User: The target is a DUF4878 domain-containing protein from Acinetobacter.

Target sequence: MKKILNLVLSFGLTGMLVACSNVKNPENVAQEYVTAAYKGDSEKMLSYIYIPENVKAQAGSEEMIQGKIKAGAAKAKEQAERKGGVKEISVVDKNIDEANGKGRVTIGVSFKNEGSNSVTDRVKLIKNEDKWKVDL

Starting minibinder: NDDDIDEFKKFMKKYFLYLLKVYKYFEAYKNGNKPYTKEEIKEALEDLLKKIDEQAKKYEKKTKSSDDGGWFILADYEFDKKMIEKLLKELE

Predicted complex (target, then binder):
């Protein structure tokens, strides 16, 4: 019993390592970003977004980006609700250039009322300070 | 059609980044600073609004009548237009 529980805890530690490395895996970043959008969770979306330092330095630019992401998340949530809710979100294609810290991940989204139709969203990613972030 | 959507997204991103620049000059003007006058900022905002409308009209049927790309957070120009209109009113 305890040896089996210790093995489960070891798998839990492995799962924690995957969770701790979510921002080191560009596919996971893209999937979580799109998932957050369809939930209307703009704060979680913003946590993944890369804002260049020259843009951050511009007065009001962060607040305007936050407003735009909040508005977009509300629309994505409304779209999902009109279609009966999200059924599945998955990675359907990727092109990751680890050497240059650039990536493009294609996320497929299906909805409960859409039958077999899925839609796609291409997420552009950049590695910044050893973390993958969404490049707007 | 995928290329058309990507091109539209590219233009909308370009226009949003330009709006951020114009907003910087708007704030400078409001604080009594140069380099641009009220009329120059107004002209930039009006030109940007025209450009957004031109691109939206060009792709209107593909973007309004189809869910082919999921959603377009940075390609969604409705926020940008509302912001430009707000800034124009604040200049009056």

All structures and binding outcomes here are computed predictions, not experimental measurements.

Is the binder swap F16Y predicted to improve or worsen binding?

Reply: Worsen it, severely. The binder's Phe16 rests against the target's Met64, Ile65 and Lys68, whereas with tyrosine no reliable binding arrangement emerges. This largely greasy patch may have no place for the added hydroxyl.

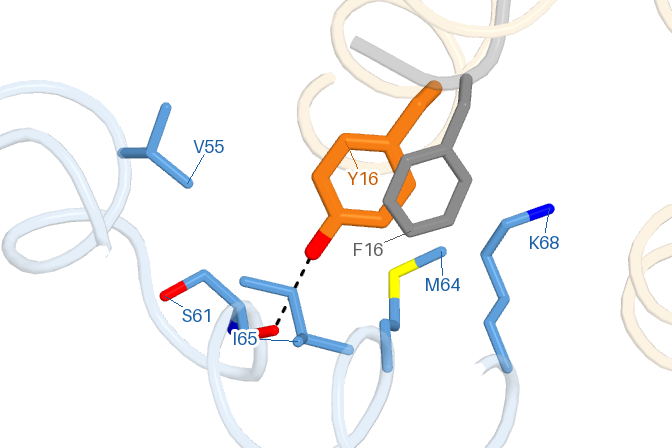
F16Y beside target Met64, Ile65 and Lys68, with the old side chain gray, the new one orange and target residues blue. In every panel, a dashed line is a polar contact in that particular model; the description keeps to bonds found in a majority of the models.

User: If the starting design acquires K9N and K13F, which way would binding move?

Reply: Downward, the predictions say. Binder position 9 makes no steady contact either way. Phe13 still touches the target's Leu136 but loses Lys13's hydrogen bond to its backbone, a plausible cost, though neither swap is tested alone.

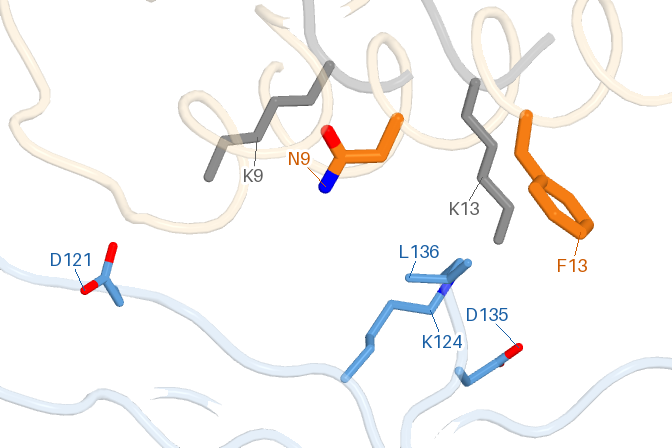
K13F and K9N, with target Lys124, Asp135 and Leu136.

User: Assume K24Q and M83Q are introduced. Is binding predicted to drop?

Reply: No, it is predicted to stay level. The binder's Gln24 gains packing against target Gln58, while Gln83 only grazes target Met64, where methionine packed. These changes may offset each other, and the starting design stays.

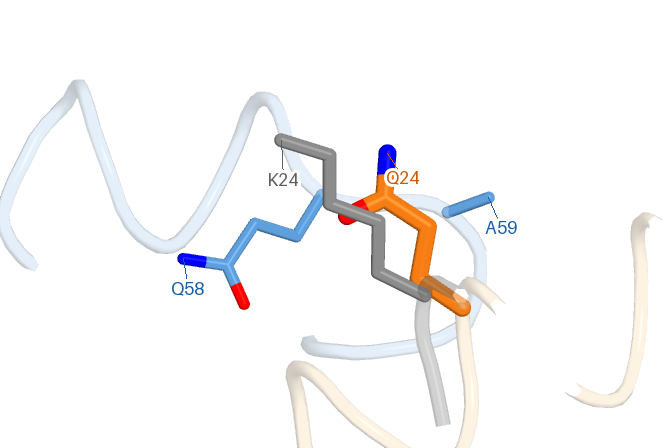
K24Q near target Gln58 and Ala59.

User: Does D76E make the modelled association less stable?

Reply: Yes, it is computed to be less stable. The binder's Asp76 has a backbone hydrogen bond with target Lys68 and a salt bridge with target Lys75. Glutamate loses both despite its identical charge, suggesting that length matters here.

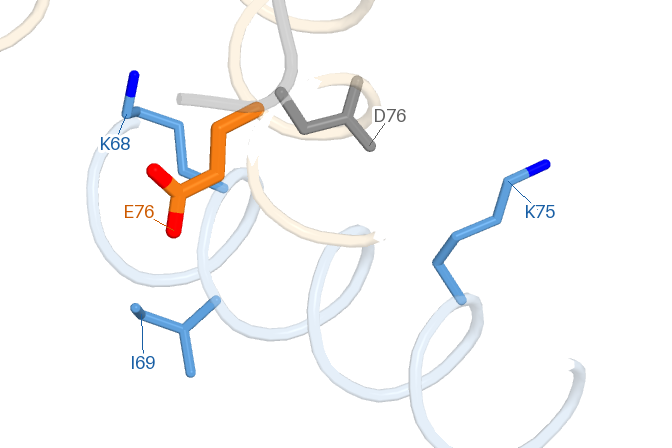
D76E with target Lys68, Ile69 and Lys75.

User: In your view, should F72M make the binder stick better?

Reply: Yes, predicted binding improves. The binder's Phe72 has no steady partner, but Met72 lies against the target's Lys68 and Ile69. A flexible hydrophobic chain probably reaches where the rigid ring cannot. This candidate becomes the best design so far.

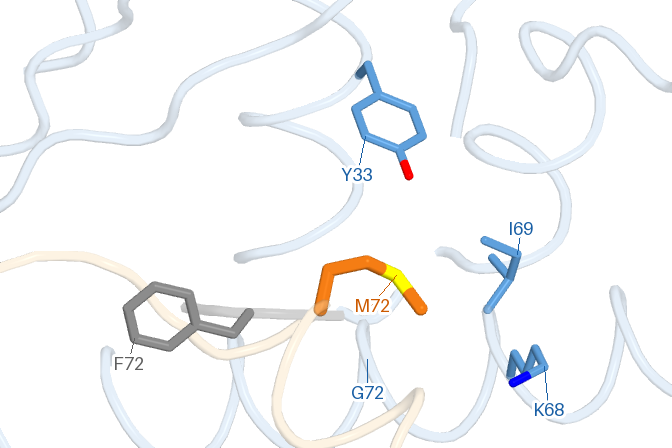
F72M with target Lys68, Ile69 and Gly72.

User: Does adding D68L improve or worsen binding?

Reply: It improves predicted binding and is carried forward. The binder's Asp68 only skims the target's Val119 and Thr120. In a shifted pose, Leu68 nestles against target Val34, Ala37 and Asp121, with a backbone hydrogen bond to the last. Covering that hydrophobic patch and removing a negative charge may both help.

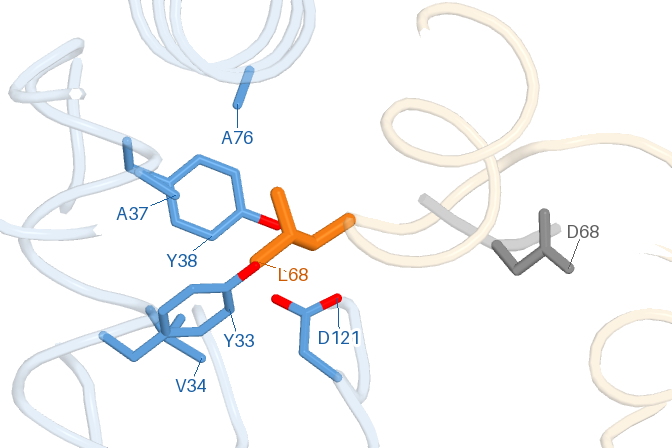
D68L with target Val34, Ala37 and Asp121, the old binder laid onto the new pose.

User: Where would binding go if the best design so far acquired L20K and E78H?

Reply: Sharply downward, in the model. The binder's Leu20 sits against target Gln58, Ser61 and Met64; lysine hydrogen-bonds to the first two but leaves the methionine. His78 also loses the binder's Glu78 salt bridge to target Lys75. Either loss could outweigh the new bonds.

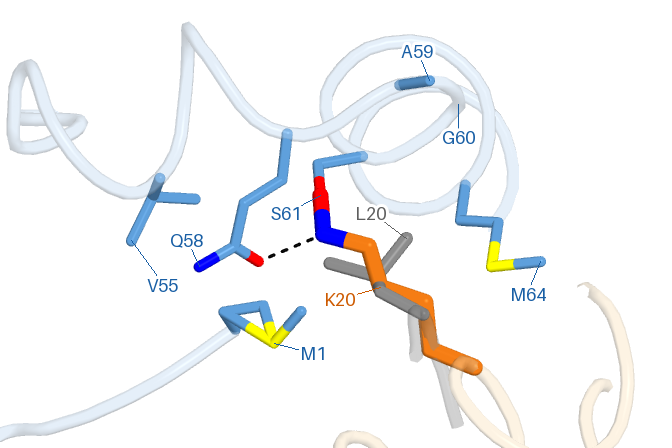
L20K with target Gln58, Ser61 and Met64.

User: Suppose A75I is introduced. Is binding predicted to drop?

Reply: Yes, a large drop is predicted. Both alanine and isoleucine touch the target's Ala71, but the binder's Met72 loses a contact it now has with target Met45. The branched side chain may be too bulky to let the helix sit as before.

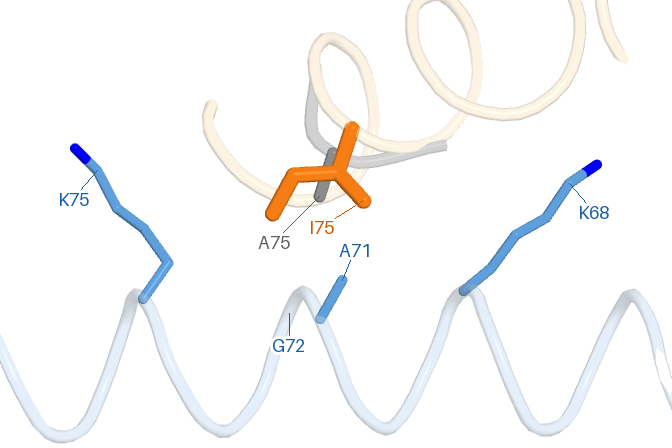
A75I with target Ala71, Gly72 and Lys75.

User: Does L20F destabilize the association?

Reply: Yes, the modelled complex is much less stable. Phenylalanine keeps leucine's partners and adds target Gly60, but binder Ala75 loses target Ala71, and binder Phe79 loses target Met64. Accommodating the ring on the binder's first helix seems to cost packing on its third.

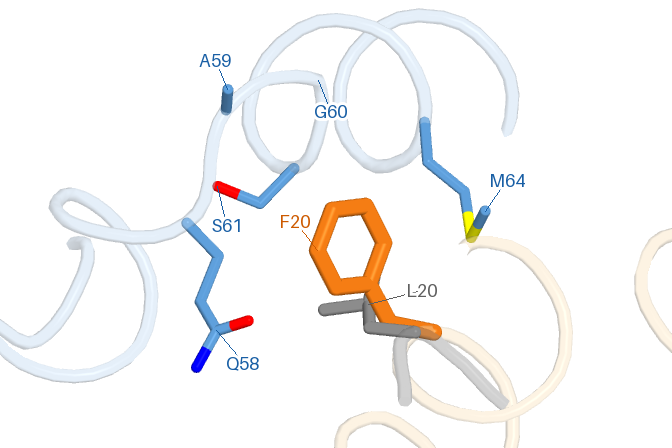
L20F with target Gln58, Gly60, Ser61 and Met64.

User: Would a candidate with K9Y and F79Y stick better?

Reply: No, predicted binding stays roughly where it was, so neither swap is kept. Binder position 9 still has no steady partner, and Tyr79 meets target Met64, Gly67 and Lys68 just as phenylalanine does. This site apparently tolerates a hydroxyl.

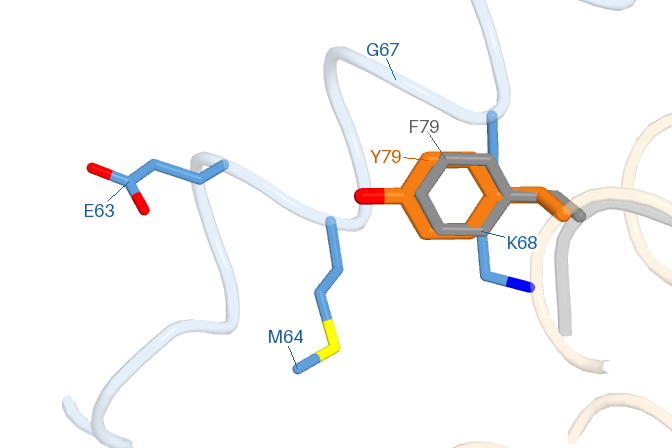
F79Y with target Met64, Gly67 and Lys68.

User: Do Y23V and W71S together improve or worsen binding?

Reply: They are predicted to worsen it. The binder's Val23 loses tyrosine's contact with target Met64. Its Ser71 touches target Lys75 and Ala76 but gives up tryptophan's reach to Tyr38 and Gln79. Lost aromatic surface at either position could be responsible.

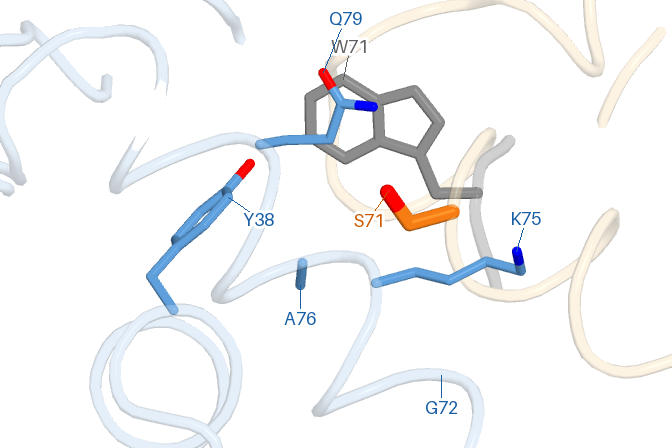
W71S with target Tyr38, Lys75, Ala76 and Gln79.

User: With K13Q and L20E, which direction would binding take?

Reply: A steep fall is expected. The binder's Gln13 loses the hydrogen bond to target Leu136's backbone, while Glu20 merely brushes target Gln58, leaving Ser61 and Met64. A carboxylate probably substitutes poorly for leucine's packing, though the two effects cannot be separated.

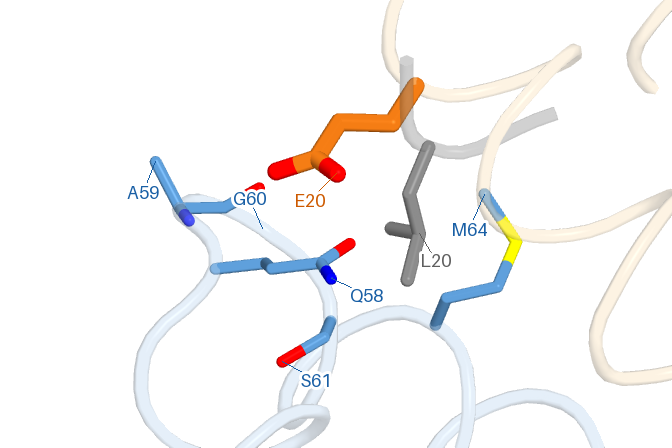
L20E with target Gln58, Ser61 and Met64.

User: Assume F16Q is made. Should binding drop?

Reply: Yes, it is predicted to drop. The binder's Gln16 keeps target Met64 and hydrogen-bonds to target Lys68, but loses the ring's packing against that lysine and Ile65. Together with the tyrosine result, this suggests a preference for a wholly nonpolar side chain.

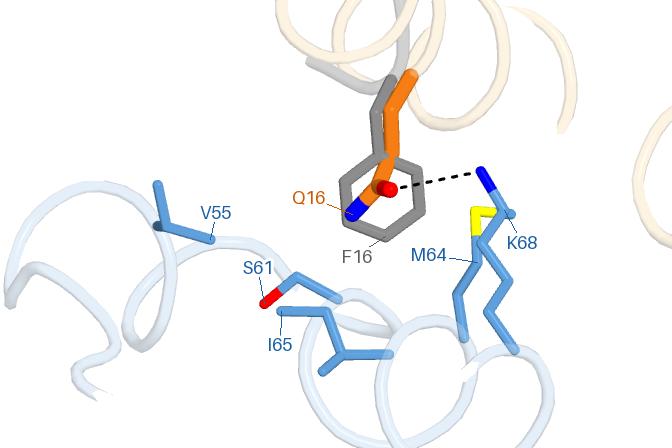
F16Q with target Met64, Ile65 and Lys68.

User: Does A75R make the association less stable?

Reply: Yes, far less stable by prediction. Alanine's contact with target Ala71 disappears, and arginine finds no steady replacement. The pose shifts, separating binder Leu68 from target Ala37 and binder Trp71 from target Tyr38. As with isoleucine, size looks like the problem.

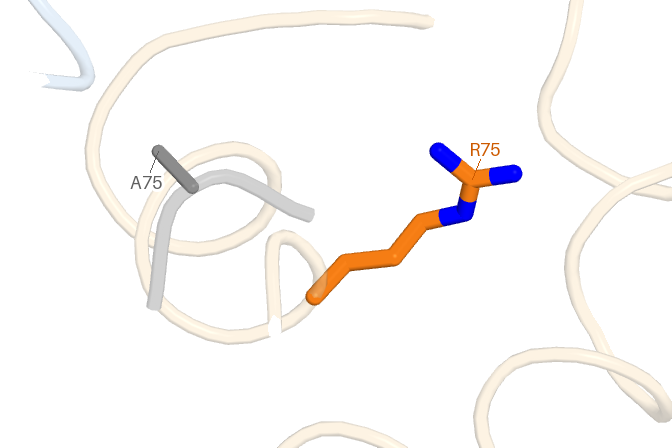
A75R, with the old binder laid onto the new pose.

User: Would you expect Y23Q and L68M to make the binder stick better?

Reply: No, computed binding is much worse. The binder's Met68 keeps leucine's partners and adds target Tyr33 and Tyr38. However, Gln23 only grazes target Met64, where tyrosine packed, and binder Phe79 loses that residue too. Those losses may matter more, but the contacts don't clearly explain so large a fall.

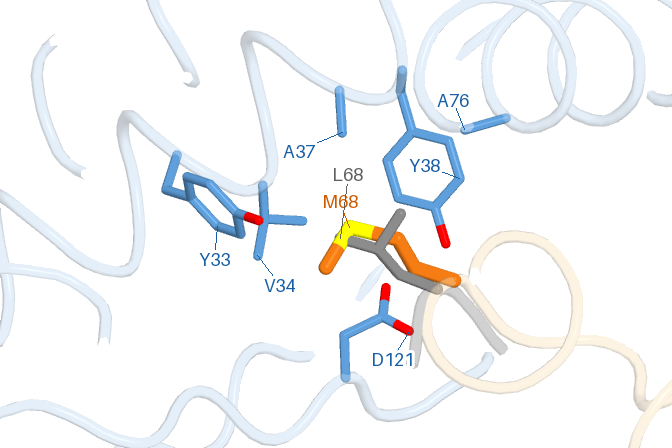
L68M with target Tyr33, Val34, Ala37, Tyr38 and Asp121.

User: Can you tell me whether L17Y with L20D improves or worsens binding?

Reply: The pair greatly worsens predicted binding. Binder position 17 loses its faint touch on target Asn54 and Val55, and Asp20 holds none of leucine's contacts. The pose shifts, and binder Phe16 leaves target Ile65. This fits a need for leucine's packing at position 20, without isolating it.

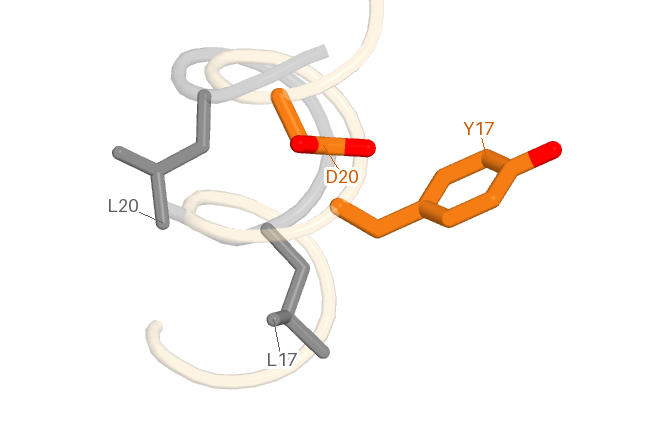
L20D and L17Y, with the old binder laid onto the new pose.

User: If the best design so far acquires G69K, where does binding move?

Reply: Probably nowhere; the prediction stays flat. The binder's Gly69 scarcely reaches target Asp121, and lysine adds only a glancing contact with target Arg122. The position seems peripheral, and the swap is not kept.

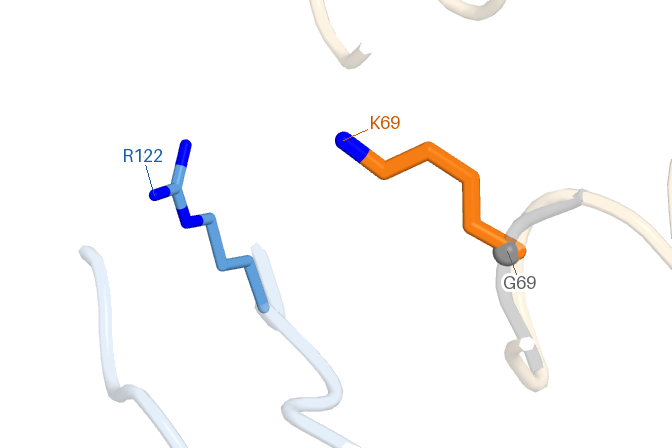
G69K near target Arg122.

User: Suppose D76L goes in. Is a drop predicted?

Reply: Yes, a large one. Leucine lies against target Lys68 as aspartate does, but binder Leu20 and Phe79 both lose target Met64. Since glutamate also fared worse, this lysine-lined spot may favor a side chain that is both short and acidic.

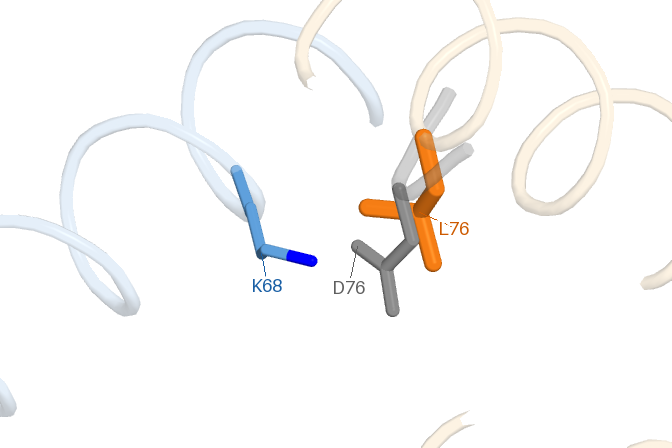
D76L beside target Lys68.

User: Do F79W and M83Y make the association less stable?

Reply: No, it is predicted to become more stable, and both swaps are kept. The binder's Trp79 retains phenylalanine's contacts with target Met64, Gly67 and Lys68 and extends to Ala71. Tyr83 takes over methionine's packing against target Met64, joined by binder Leu19. Broader aromatic coverage plausibly helps, though neither swap can be credited alone.

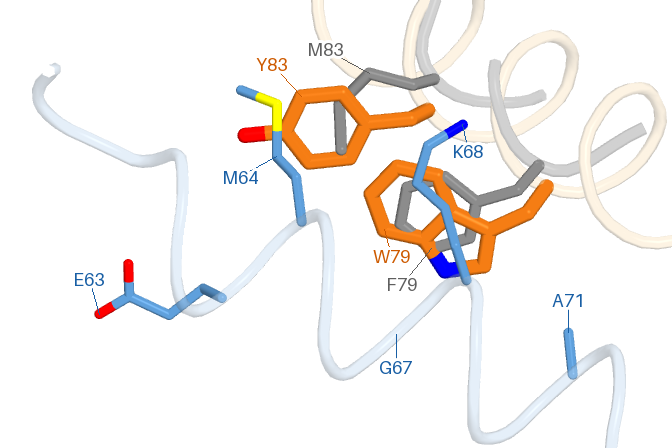
F79W and M83Y with target Met64, Gly67, Lys68 and Ala71.

User: Which design is best overall?

Reply: The one carrying F72M, D68L, F79W and M83Y. It is predicted to bind far better than the start, with a confidently modelled interface.

Final sequence: NDDDIDEFKKFMKKYFLYLLKVYKYFEAYKNGNKPYTKEEIKEALEDLLKKIDEQAKKYEKKTKSSDLGGWMILADYEWDKKYIEKLLKELE

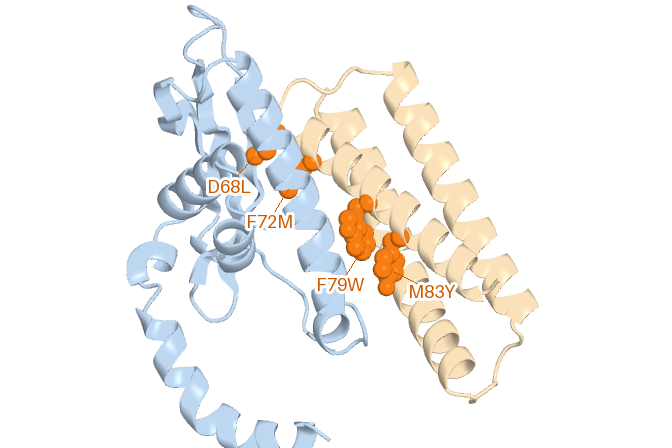
The final complex, target pale blue and binder pale orange, with side chains that differ from the start as orange spheres.

User: What does this target want from a binder?

Reply: The predictions favor hydrophobic coverage of the target helix around Met64, Lys68 and Ala71. On the binder, that means phenylalanine at 16, leucine at 20, aromatic rings at 23, 79 and 83, and a small alanine at 75. The binder's Leu68 covers target Val34 and Ala37, its Trp71 reaches target Tyr38, and its flexible Met72 ends up against target Met45 and Gly72.

Polar contacts surround this core. Binder Asp76 and Asp80 pair with target Lys68, binder Glu78 with target Lys75, and binder Asp2 with target Arg122, while binder Lys13 hydrogen-bonds to the backbone of target Leu136.

The predictions disfavor polar groups at binder position 16, bulk at 75, and glutamate or leucine at 76. At 20 they disfavor phenylalanine and probably charge, although charged residues appear there only alongside other swaps. New local contacts tend not to pay when packing around target Met64 is lost in exchange.